Designing a nanobody against a Corynebacterium transcriptional regulator

The target is a transcriptional regulator from Corynebacterium, possibly a single domain of it: MSRNHTREKFRKVRIDPGVIDQACTNLGLGDDKLGAKLRRSQTTIRQWRKGDTVPTASDLVRLQFLTGRPYSTMLICEDGGDDTDQVA

The starting nanobody, numbered sequentially along its chain like the target: QVQLVESGGGLVQAGGSLRLSCTASGRTSSIEFVAWFRQAPGKEREFLATVEWESGGAYYMDSVKGRFTISRDKGKNTVYLQMDSLKPEDTAVYYCTALVNYRTPGIYWGQGTQVTVSS

Here is the predicted structure of the unmutated complex.
Amino acid sequence: MSRNHTREKFRKVRIDPGVIDQACTNLGLGDDKLGAKLRRSQTTIRQWRKGDTVPTASDLVRLQFLTGRPYSTMLICEDGGDDTDQVA
Amino acid sequence: QVQLVESGGGLVQAGGSLRLSCTASGRTSSIEFVAWFRQAPGKEREFLATVEWESGGAYYMDSVKGRFTISRDKGKNTVYLQMDSLKPEDTAVYYCTALVNYRTPGIYWGQGTQVTVSS
Repeated sequence: MSRNHTREKFRKVRIDPGVIDQACTNLGLGDDKLGAKLRRSQTTIRQWRKGDTVPTASDLVRLQFLTGRPYSTMLICEDGGDDTDQVA
Repeated sequence: QVQLVESGGGLVQAGGSLRLSCTASGRTSSIEFVAWFRQAPGKEREFLATVEWESGGAYYMDSVKGRFTISRDKGKNTVYLQMDSLKPEDTAVYYCTALVNYRTPGIYWGQGTQVTVSS
């Protein structure tokens, strides 16, 4: 579905990138090594940081373990996404 | 399920040492990581260190690196936190946690053990 100025944008959920920063700091690792610990590619970690993709519930459990952050603090809602971010 | 029991906490003078133990029971073959956290009264829970169960590889927060050592003994299903050069600021309840992956990842926590460092 193409972008249309007359359509309401849907709300987009993303990870707070500070969660990823804290996990990296706690382990002394960059995104590639953090990805390996989470069984994810470096590309996936970068996409999470940009808000292009959202971690799964299983990913958030692992991030909670590495950071100690409550689940309620990990995701934020943003106004407006583009049509290519359709919810599956 | 995994159960974790911490031990080794107590009262120690500043500059002293303590060794905490965390013994795991239950489905221990599914453990991926074991970590130590602490929480002082009125403060947020703080990650300290983690050890990879299979490799024994350890990772530390910079604030404890060089003073604390995490290790594991798979034969005893036990994880240790050796704490040296203790400071009054290390006073807290210390928690052992395990990341377990049986079909999906889950987190298990011990009951905690009190460490009190007197000046």

All structures and binding effects described here are predicted by computation, and none has been measured.

Q: The starting design is the first baseline. What does N101H do in CDR3?

A: It ranks worse. The binder's Asn101 only grazes the target's Arg39 and Arg62, whereas histidine lies against Arg62 and hydrogen bonds to it. Meanwhile the binder's Pro105 loses its hold on that arginine, so the new bond may come at the expense of existing packing. Asn101 stays.

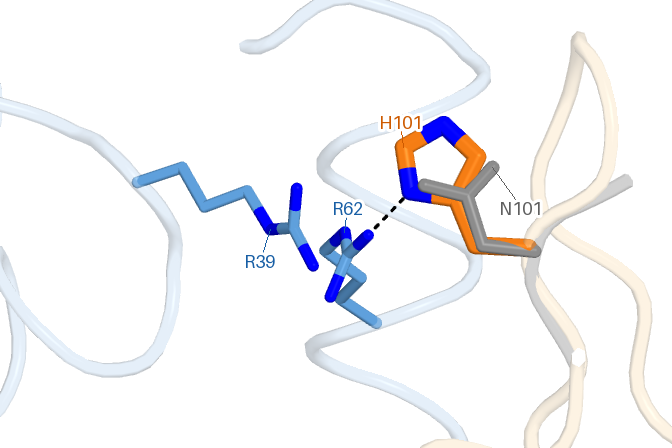
N101H near the target's Arg39 and Arg62, with the old side chain in gray, the new one in orange and target residues in blue. Dashes in these pictures mark polar contacts in a single prediction; some don't hold up in repeat predictions, and the text doesn't count them.

Q: What happens with F33L, in CDR1?

A: This mutation is predicted to stabilize the complex, and it enters the baseline. Leucine rests against the target's helical Phe65, as phenylalanine did, although the binder's Phe47 loses contact with the target's Leu66. The contacts show no obvious gain; perhaps a smaller side chain fits more easily beside Phe65.

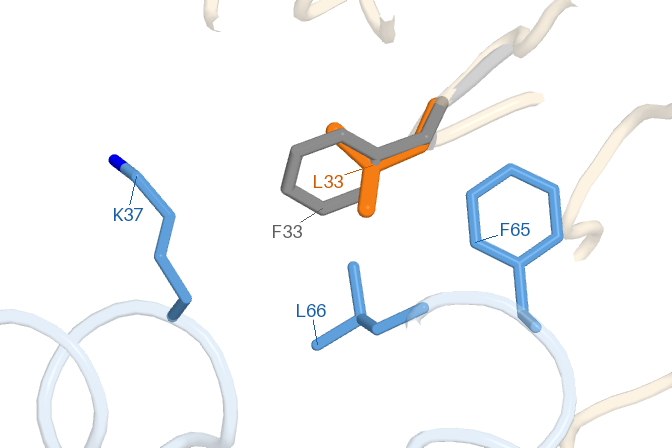
F33L with the target's Lys37, Phe65 and Leu66.

Q: How does E32K+T97V, spanning CDR1 and CDR3, compare?

A: It ranks far worse and is dropped, with no reliable binding pose emerging. The binder's Glu32 forms salt bridges with the target's Arg39 and Arg62, while its Thr97 merely brushes the target's Phe65. Lysine would bring a positive charge to those arginines, which makes it the likelier culprit, though the mutations are not tested apart.

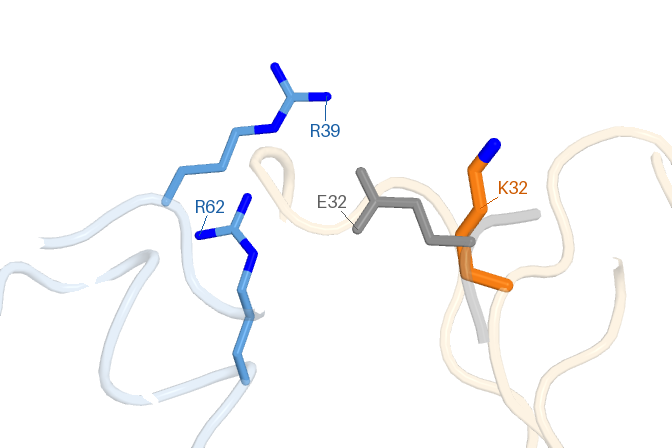
E32K with the target's Arg39 and Arg62.

Q: Suppose I107V trims a methyl group from CDR3. What follows?

A: The complex is predicted to be destabilized, so Ile107 is kept. It covers Val61, Gln64 and Phe65 on a target helix, and the shorter valine misses Gln64. Elsewhere, the binder's Thr50 gains a hydrogen bond to the Phe65 backbone and its Thr97 settles against that residue, but its Phe37, Phe47 and Tyr59 lose the target's Thr67, Asn26 and Leu29, respectively. The cost may lie in this wider rearrangement.

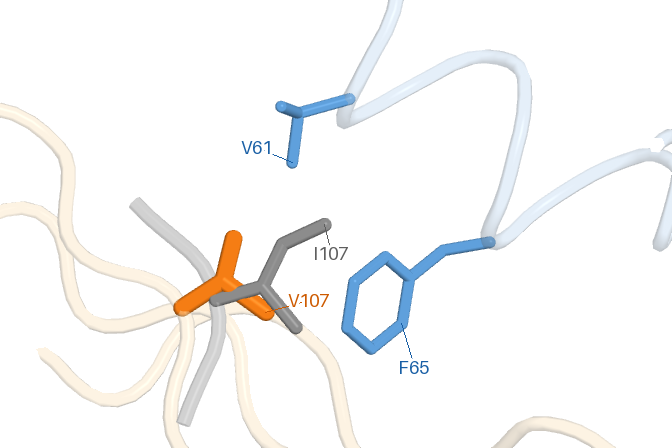
I107V with the target's Val61 and Phe65, the old binder overlaid on the new pose.

Q: And E52Q, which swaps an acid for its amide in CDR2?

A: A large destabilization is predicted, and the binder can no longer be placed with confidence. Its Glu52 forms a salt bridge with the target's Lys37. Glutamine has almost the same shape but no charge, which suggests that Lys37 needs a negative partner on the binder. Glu52 remains.

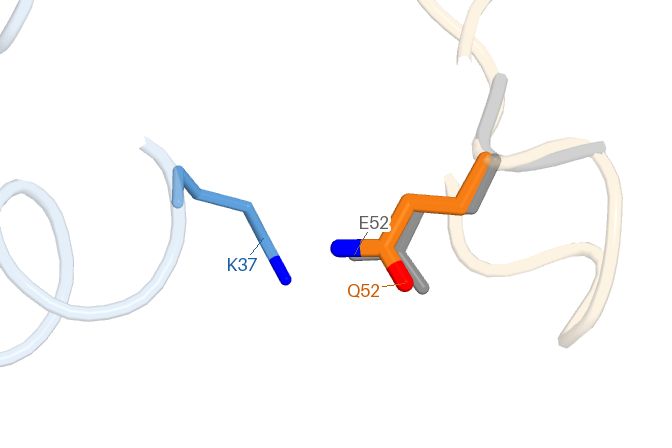
E52Q with the target's Lys37, the variant overlaid on the earlier design's pose.

Q: What comes of E32S+V34I, both in CDR1?

A: The pair ranks far below the baseline, yields no dependable pose and is discarded. Serine is too short and too neutral to replace the salt bridges from the binder's Glu32 to the target's Arg39 and Arg62. The binder's Val34 hardly meets the target's Phe65, so the lost charge is the simpler explanation, although isoleucine could also disturb the loop.

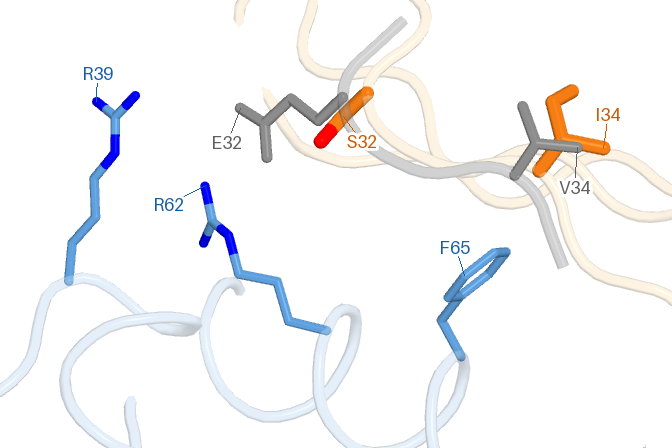
E32S+V34I with the target's Arg39, Arg62 and Phe65.

Q: Where does Y59F+I107E, in CDR2 and CDR3, land?

A: It ranks much worse, with its placement uncertain, and is not kept. The binder's Tyr59 lies against the target's Leu27, Leu29 and Lys37 and hydrogen bonds to the lysine, which phenylalanine cannot do without a hydroxyl. Glutamate at 107 would put a charge against the target's nonpolar Val61 and Phe65. Either change could be responsible.

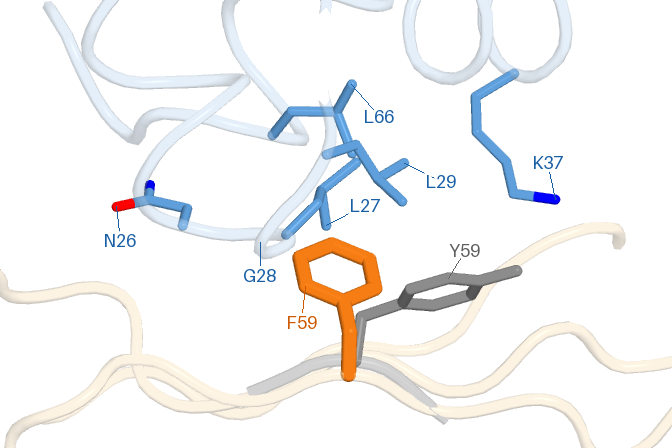
Y59F with the target's Asn26, Leu27, Gly28, Leu29, Lys37 and Leu66, the variant overlaid on the earlier design's pose.

Q: What about replacing glycines in CDR2 and CDR3, with G57I+G106S?

A: The design ranks better, and both mutations join Leu33 in the baseline. Binder position 57 makes no lasting contact before or after, position 106 still just skims the target's Val61, and the binder's Leu99 loses the target's Arg62. These contacts do not explain the gain. Replacing glycine can stiffen a loop, but that is conjecture here, and neither mutation can be credited alone.

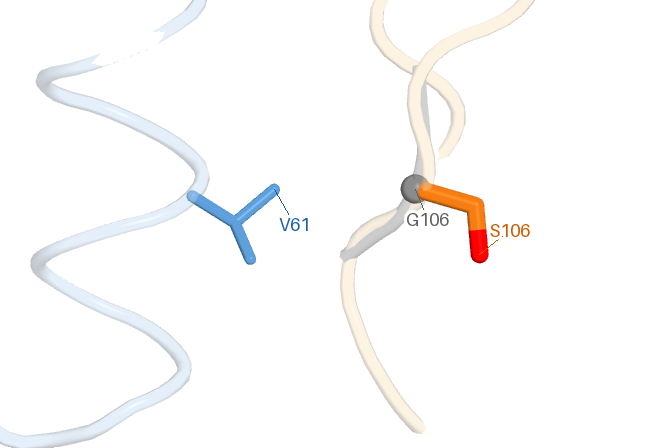
G106S beside the target's Val61.

Q: The next step is E32S+L33F. How does it fare?

A: It is predicted to destabilize the complex greatly and is rejected. The binder's Glu32 pairs with the target's Arg62 in this baseline, and serine makes no persistent contact. The pose shifts, and Phe33 reaches the target's Leu27 and Leu66 as well as the Lys37 and Phe65 that Leu33 touches. That broader contact does not rescue a design that both loses a salt bridge and undoes an earlier improvement.

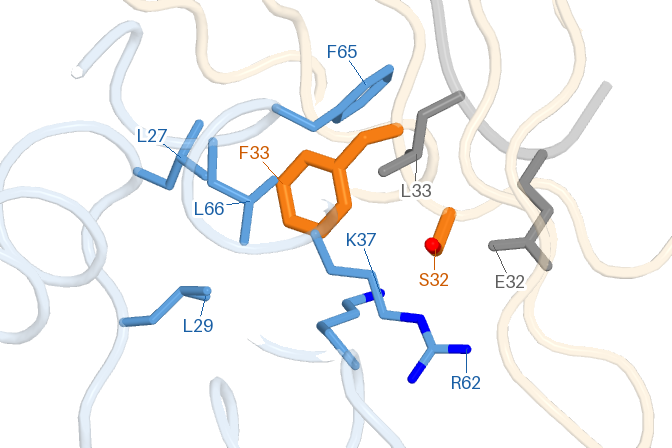
E32S+L33F with the target's Leu27, Leu29, Lys37, Arg62, Phe65 and Leu66.

Q: What is the effect of T50S+Y59L in CDR2?

A: The ranking is far worse and no convincing pose is found, so the baseline stands. The binder's Thr50 only lightly touches the target's Leu27 and Phe65, while its Tyr59 sits against Leu27 and the loop residue Leu29. Leucine stays hydrophobic but lacks the ring's reach and flat face. That may be the main loss, though the smaller serine could contribute.

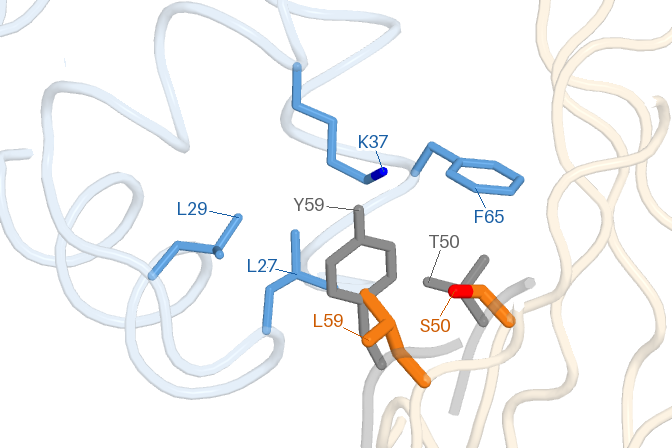
T50S+Y59L with the target's Leu27, Leu29, Lys37 and Phe65.

Q: What does E54D, also in CDR2, do?

A: It leaves the ranking essentially unchanged and is not adopted. Neither acid makes a regular contact with the target. Shortening a side chain that has no partner, while keeping its charge, plausibly gives the interface little to respond to.

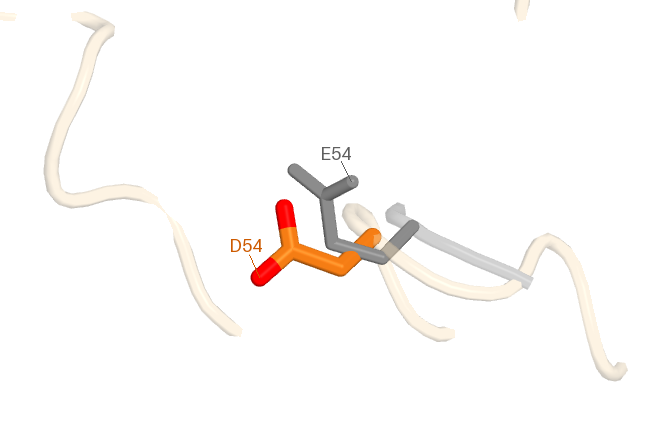
E54D, with no target residue close enough to be drawn.

Q: How does the complex respond to A35L+L99Y, in CDR1 and CDR3?

A: It is predicted to be severely destabilized, with no trustworthy pose, and the pair is set aside. The binder's Ala35 and Leu99 both already sit against the target's Phe65. Enlarging them together probably crowds that ring, although this step cannot show whether either change would fit alone.

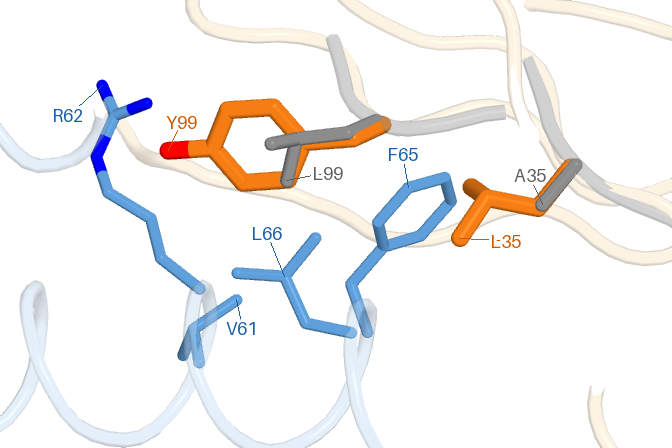
A35L+L99Y with the target's Val61, Arg62, Phe65 and Leu66, the variant overlaid on the earlier design's pose.

Q: Now take N101L+P105T, within CDR3. What is the result?

A: The variant ranks far worse and goes no further. The binder's Asn101 grazes the target's Arg62, and leucine makes only glancing contact with Arg39 and Arg62. The binder's Pro105 rests on the target's Ser58 and Val61, whereas threonine keeps only Val61. Losing proline's packing and backbone rigidity may matter, as may putting a greasy side chain near arginines.

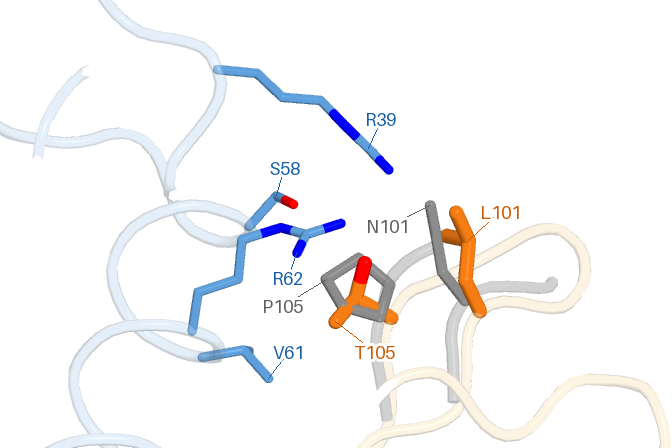
N101L+P105T with the target's Arg39, Ser58, Val61 and Arg62.

Q: What about T50V+S106Y, in CDR2 and CDR3?

A: It ranks about level with the baseline, which is retained. Valine is shaped like threonine and brushes the same target residues, Leu27 and Phe65. Tyrosine at 106 gives up serine's faint touch on the target's Val61, while the binder's Leu99 regains Arg62. Both mutated positions appear peripheral, although opposing effects could be cancelling.

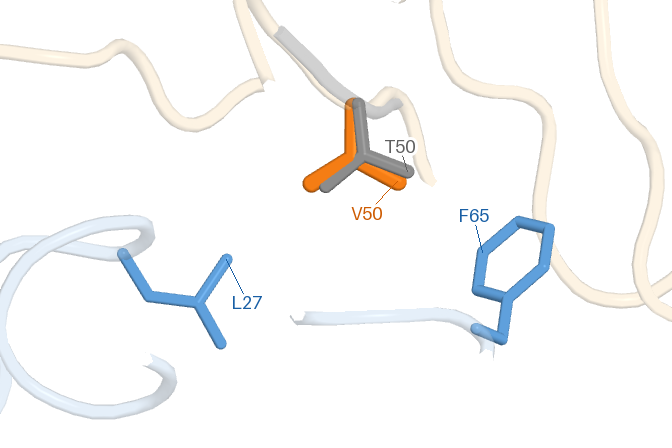
T50V with the target's Leu27 and Phe65.

Q: What happens when L33D+T104G alters CDR1 and CDR3?

A: The pair is predicted to stabilize the complex, and both mutations pass into the baseline. The binder's Leu33 lies against the target's Lys37 and Phe65; aspartate keeps the Phe65 contact and forms a salt bridge with Lys37, alongside the binder's Glu52. Position 104 stays clear of the target either way.

In addition, the binder's Phe47 picks up the target's Leu27, its Leu99 meets Arg62, and its Met61 makes a backbone-to-backbone hydrogen bond with Asn26. The new charge pair is an attractive explanation, but glycine may also help by letting CDR3 adjust.

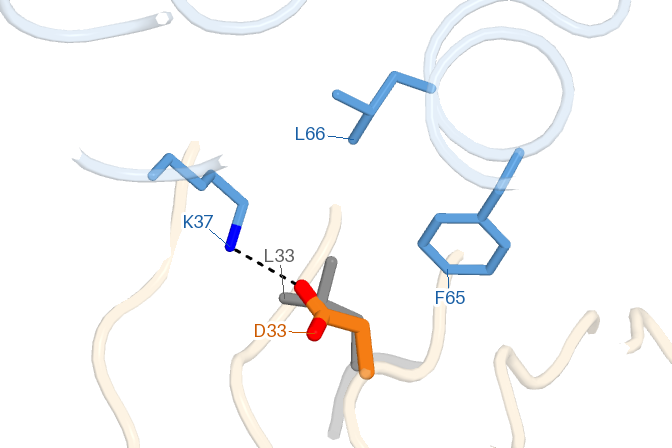
L33D with the target's Lys37, Phe65 and Leu66.

Q: How does E52K+Y59I, in CDR2, compare with this baseline?

A: It ranks worse and is not carried forward. Lysine at binder position 52 replaces a salt bridge with a like charge near the target's Lys37, and the bridge from the binder's Asp33 disappears too. Isoleucine at 59 holds the target's Leu27 but not Leu29 or Lys37. The binder's Thr97 gains Phe65, while the Met61 backbone bond and the Leu99 contact with Arg62 are lost.

Repulsion and reduced packing probably both contribute. The drop is milder than with E52Q, but the baselines differ, so this does not show that lysine suits the position better than glutamine.

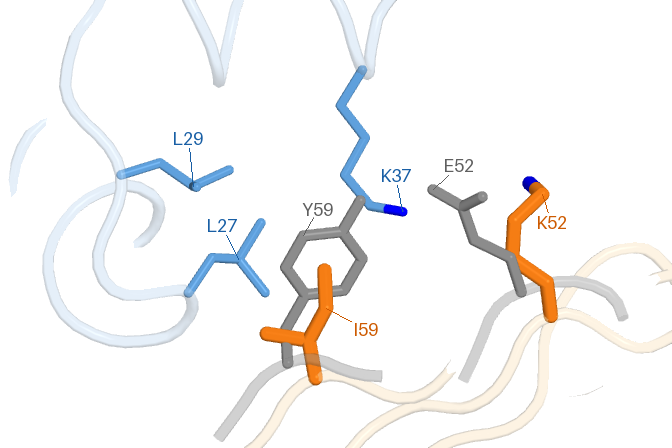
E52K+Y59I with the target's Leu27, Leu29 and Lys37.

Q: What does S106G+I107V do to CDR3?

A: The predicted stability is about the same, and the baseline does not change. Glycine skims the target's Val61 just as serine does, while valine keeps Phe65 but loses Val61 and Gln64. I107V alone ranked worse earlier, so its cost seems to depend on context, whether the neighboring glycine or the mutations adopted since. The contacts do not reveal why.

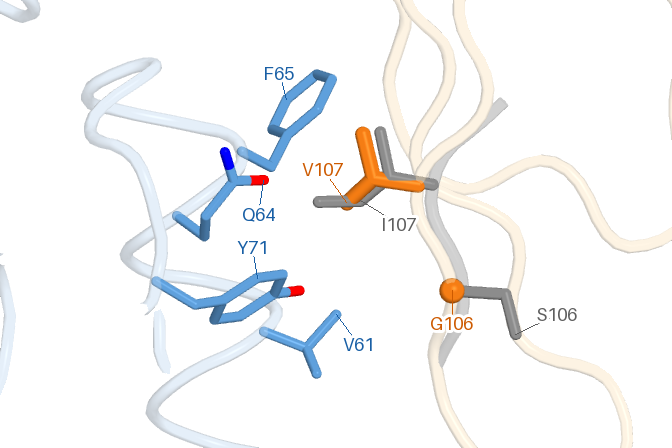
S106G+I107V with the target's Val61, Gln64, Phe65 and Tyr71.

Q: Where does A35E+Y59M, in CDR1 and CDR2, rank?

A: It ranks far worse, and neither mutation is kept. Glutamate still touches the target's Phe65, but places a charge against a nonpolar ring where the binder had a small alanine. Methionine at 59 retains the target's Leu27 and Lys37 but misses Leu29, and the binder's Met61 loses its backbone bond to Asn26. Burying an acid may be costly, though that cannot be separated from losing the tyrosine.

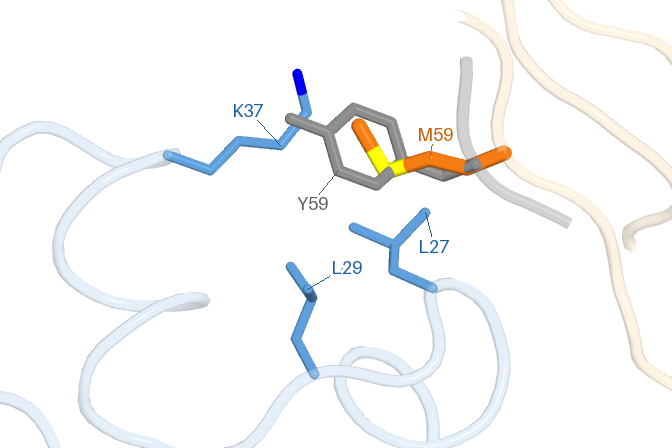
Y59M with the target's Leu27, Leu29 and Lys37.

Q: And Y59Q+I107Y, in CDR2 and CDR3?

A: This combination is predicted to destabilize the complex, so the baseline holds. Glutamine at binder position 59 reaches the target's Leu27 but neither Leu29 nor Lys37. Tyrosine at 107 touches the target's Gln64 and Phe65 but, despite its size, leaves Val61. Each replacement covers less of its patch, which may account for the decline.

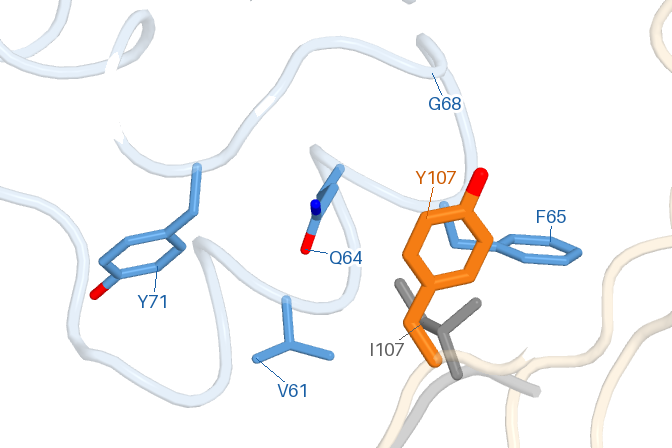
I107Y with the target's Val61, Gln64, Phe65, Gly68 and Tyr71.

The best design overall is the baseline reached with L33D+T104G. It carries F33D+G57I+T104G+G106S relative to the start, ranks far better than that design and has a confidently predicted interface.

Its sequence is: QVQLVESGGGLVQAGGSLRLSCTASGRTSSIEDVAWFRQAPGKEREFLATVEWESGIAYYMDSVKGRFTISRDKGKNTVYLQMDSLKPEDTAVYYCTALVNYRGPSIYWGQGTQVTVSS

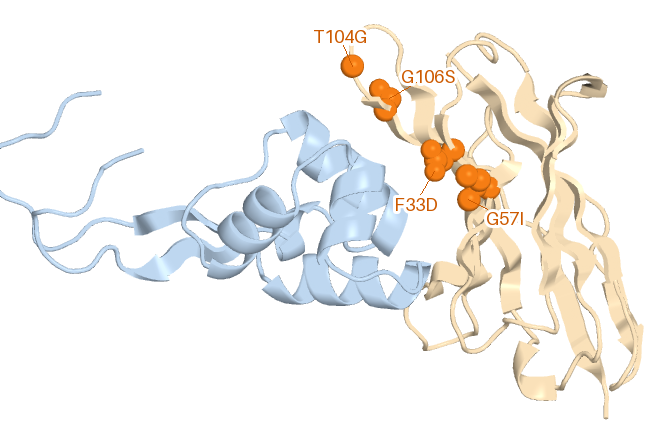
The whole final complex, with the target in pale blue, the binder in pale orange and side chains that differ from the start as orange spheres.

What does this target want from a binder? The predictions favor acids facing its basic residues: the binder's Glu32 for the target's Arg62, and Glu52 and Asp33 for Lys37. Every design that neutralizes or reverses the charge at 32 or 52 ranks worse, although only E52Q tests this in isolation.

Around the target's Phe65, they favor a small Ala35 and aliphatic Leu99 and Ile107, with Pro105 against Ser58, Val61 and Arg62. Valine at 107 is tolerated only in some contexts. The binder's Tyr59 spans the target's Leu27, Leu29 and Lys37, and every replacement, always made with another mutation, ranks worse. In the framework, the binder's Phe37 meets the target's Thr67 and Gly68, while Phe47 and Met61 cover Thr25 to Leu27; these are modelled contacts that no mutation tests. The binder's Ile57, Gly104 and Ser106 arrive in favorable pairs but have no clear role in direct contact.

The predictions argue against positive charge facing the target's Lys37 or Arg62, against extra bulk or charge at binder positions 35, 99 and 107, and against gaining a new contact at the price of established ones.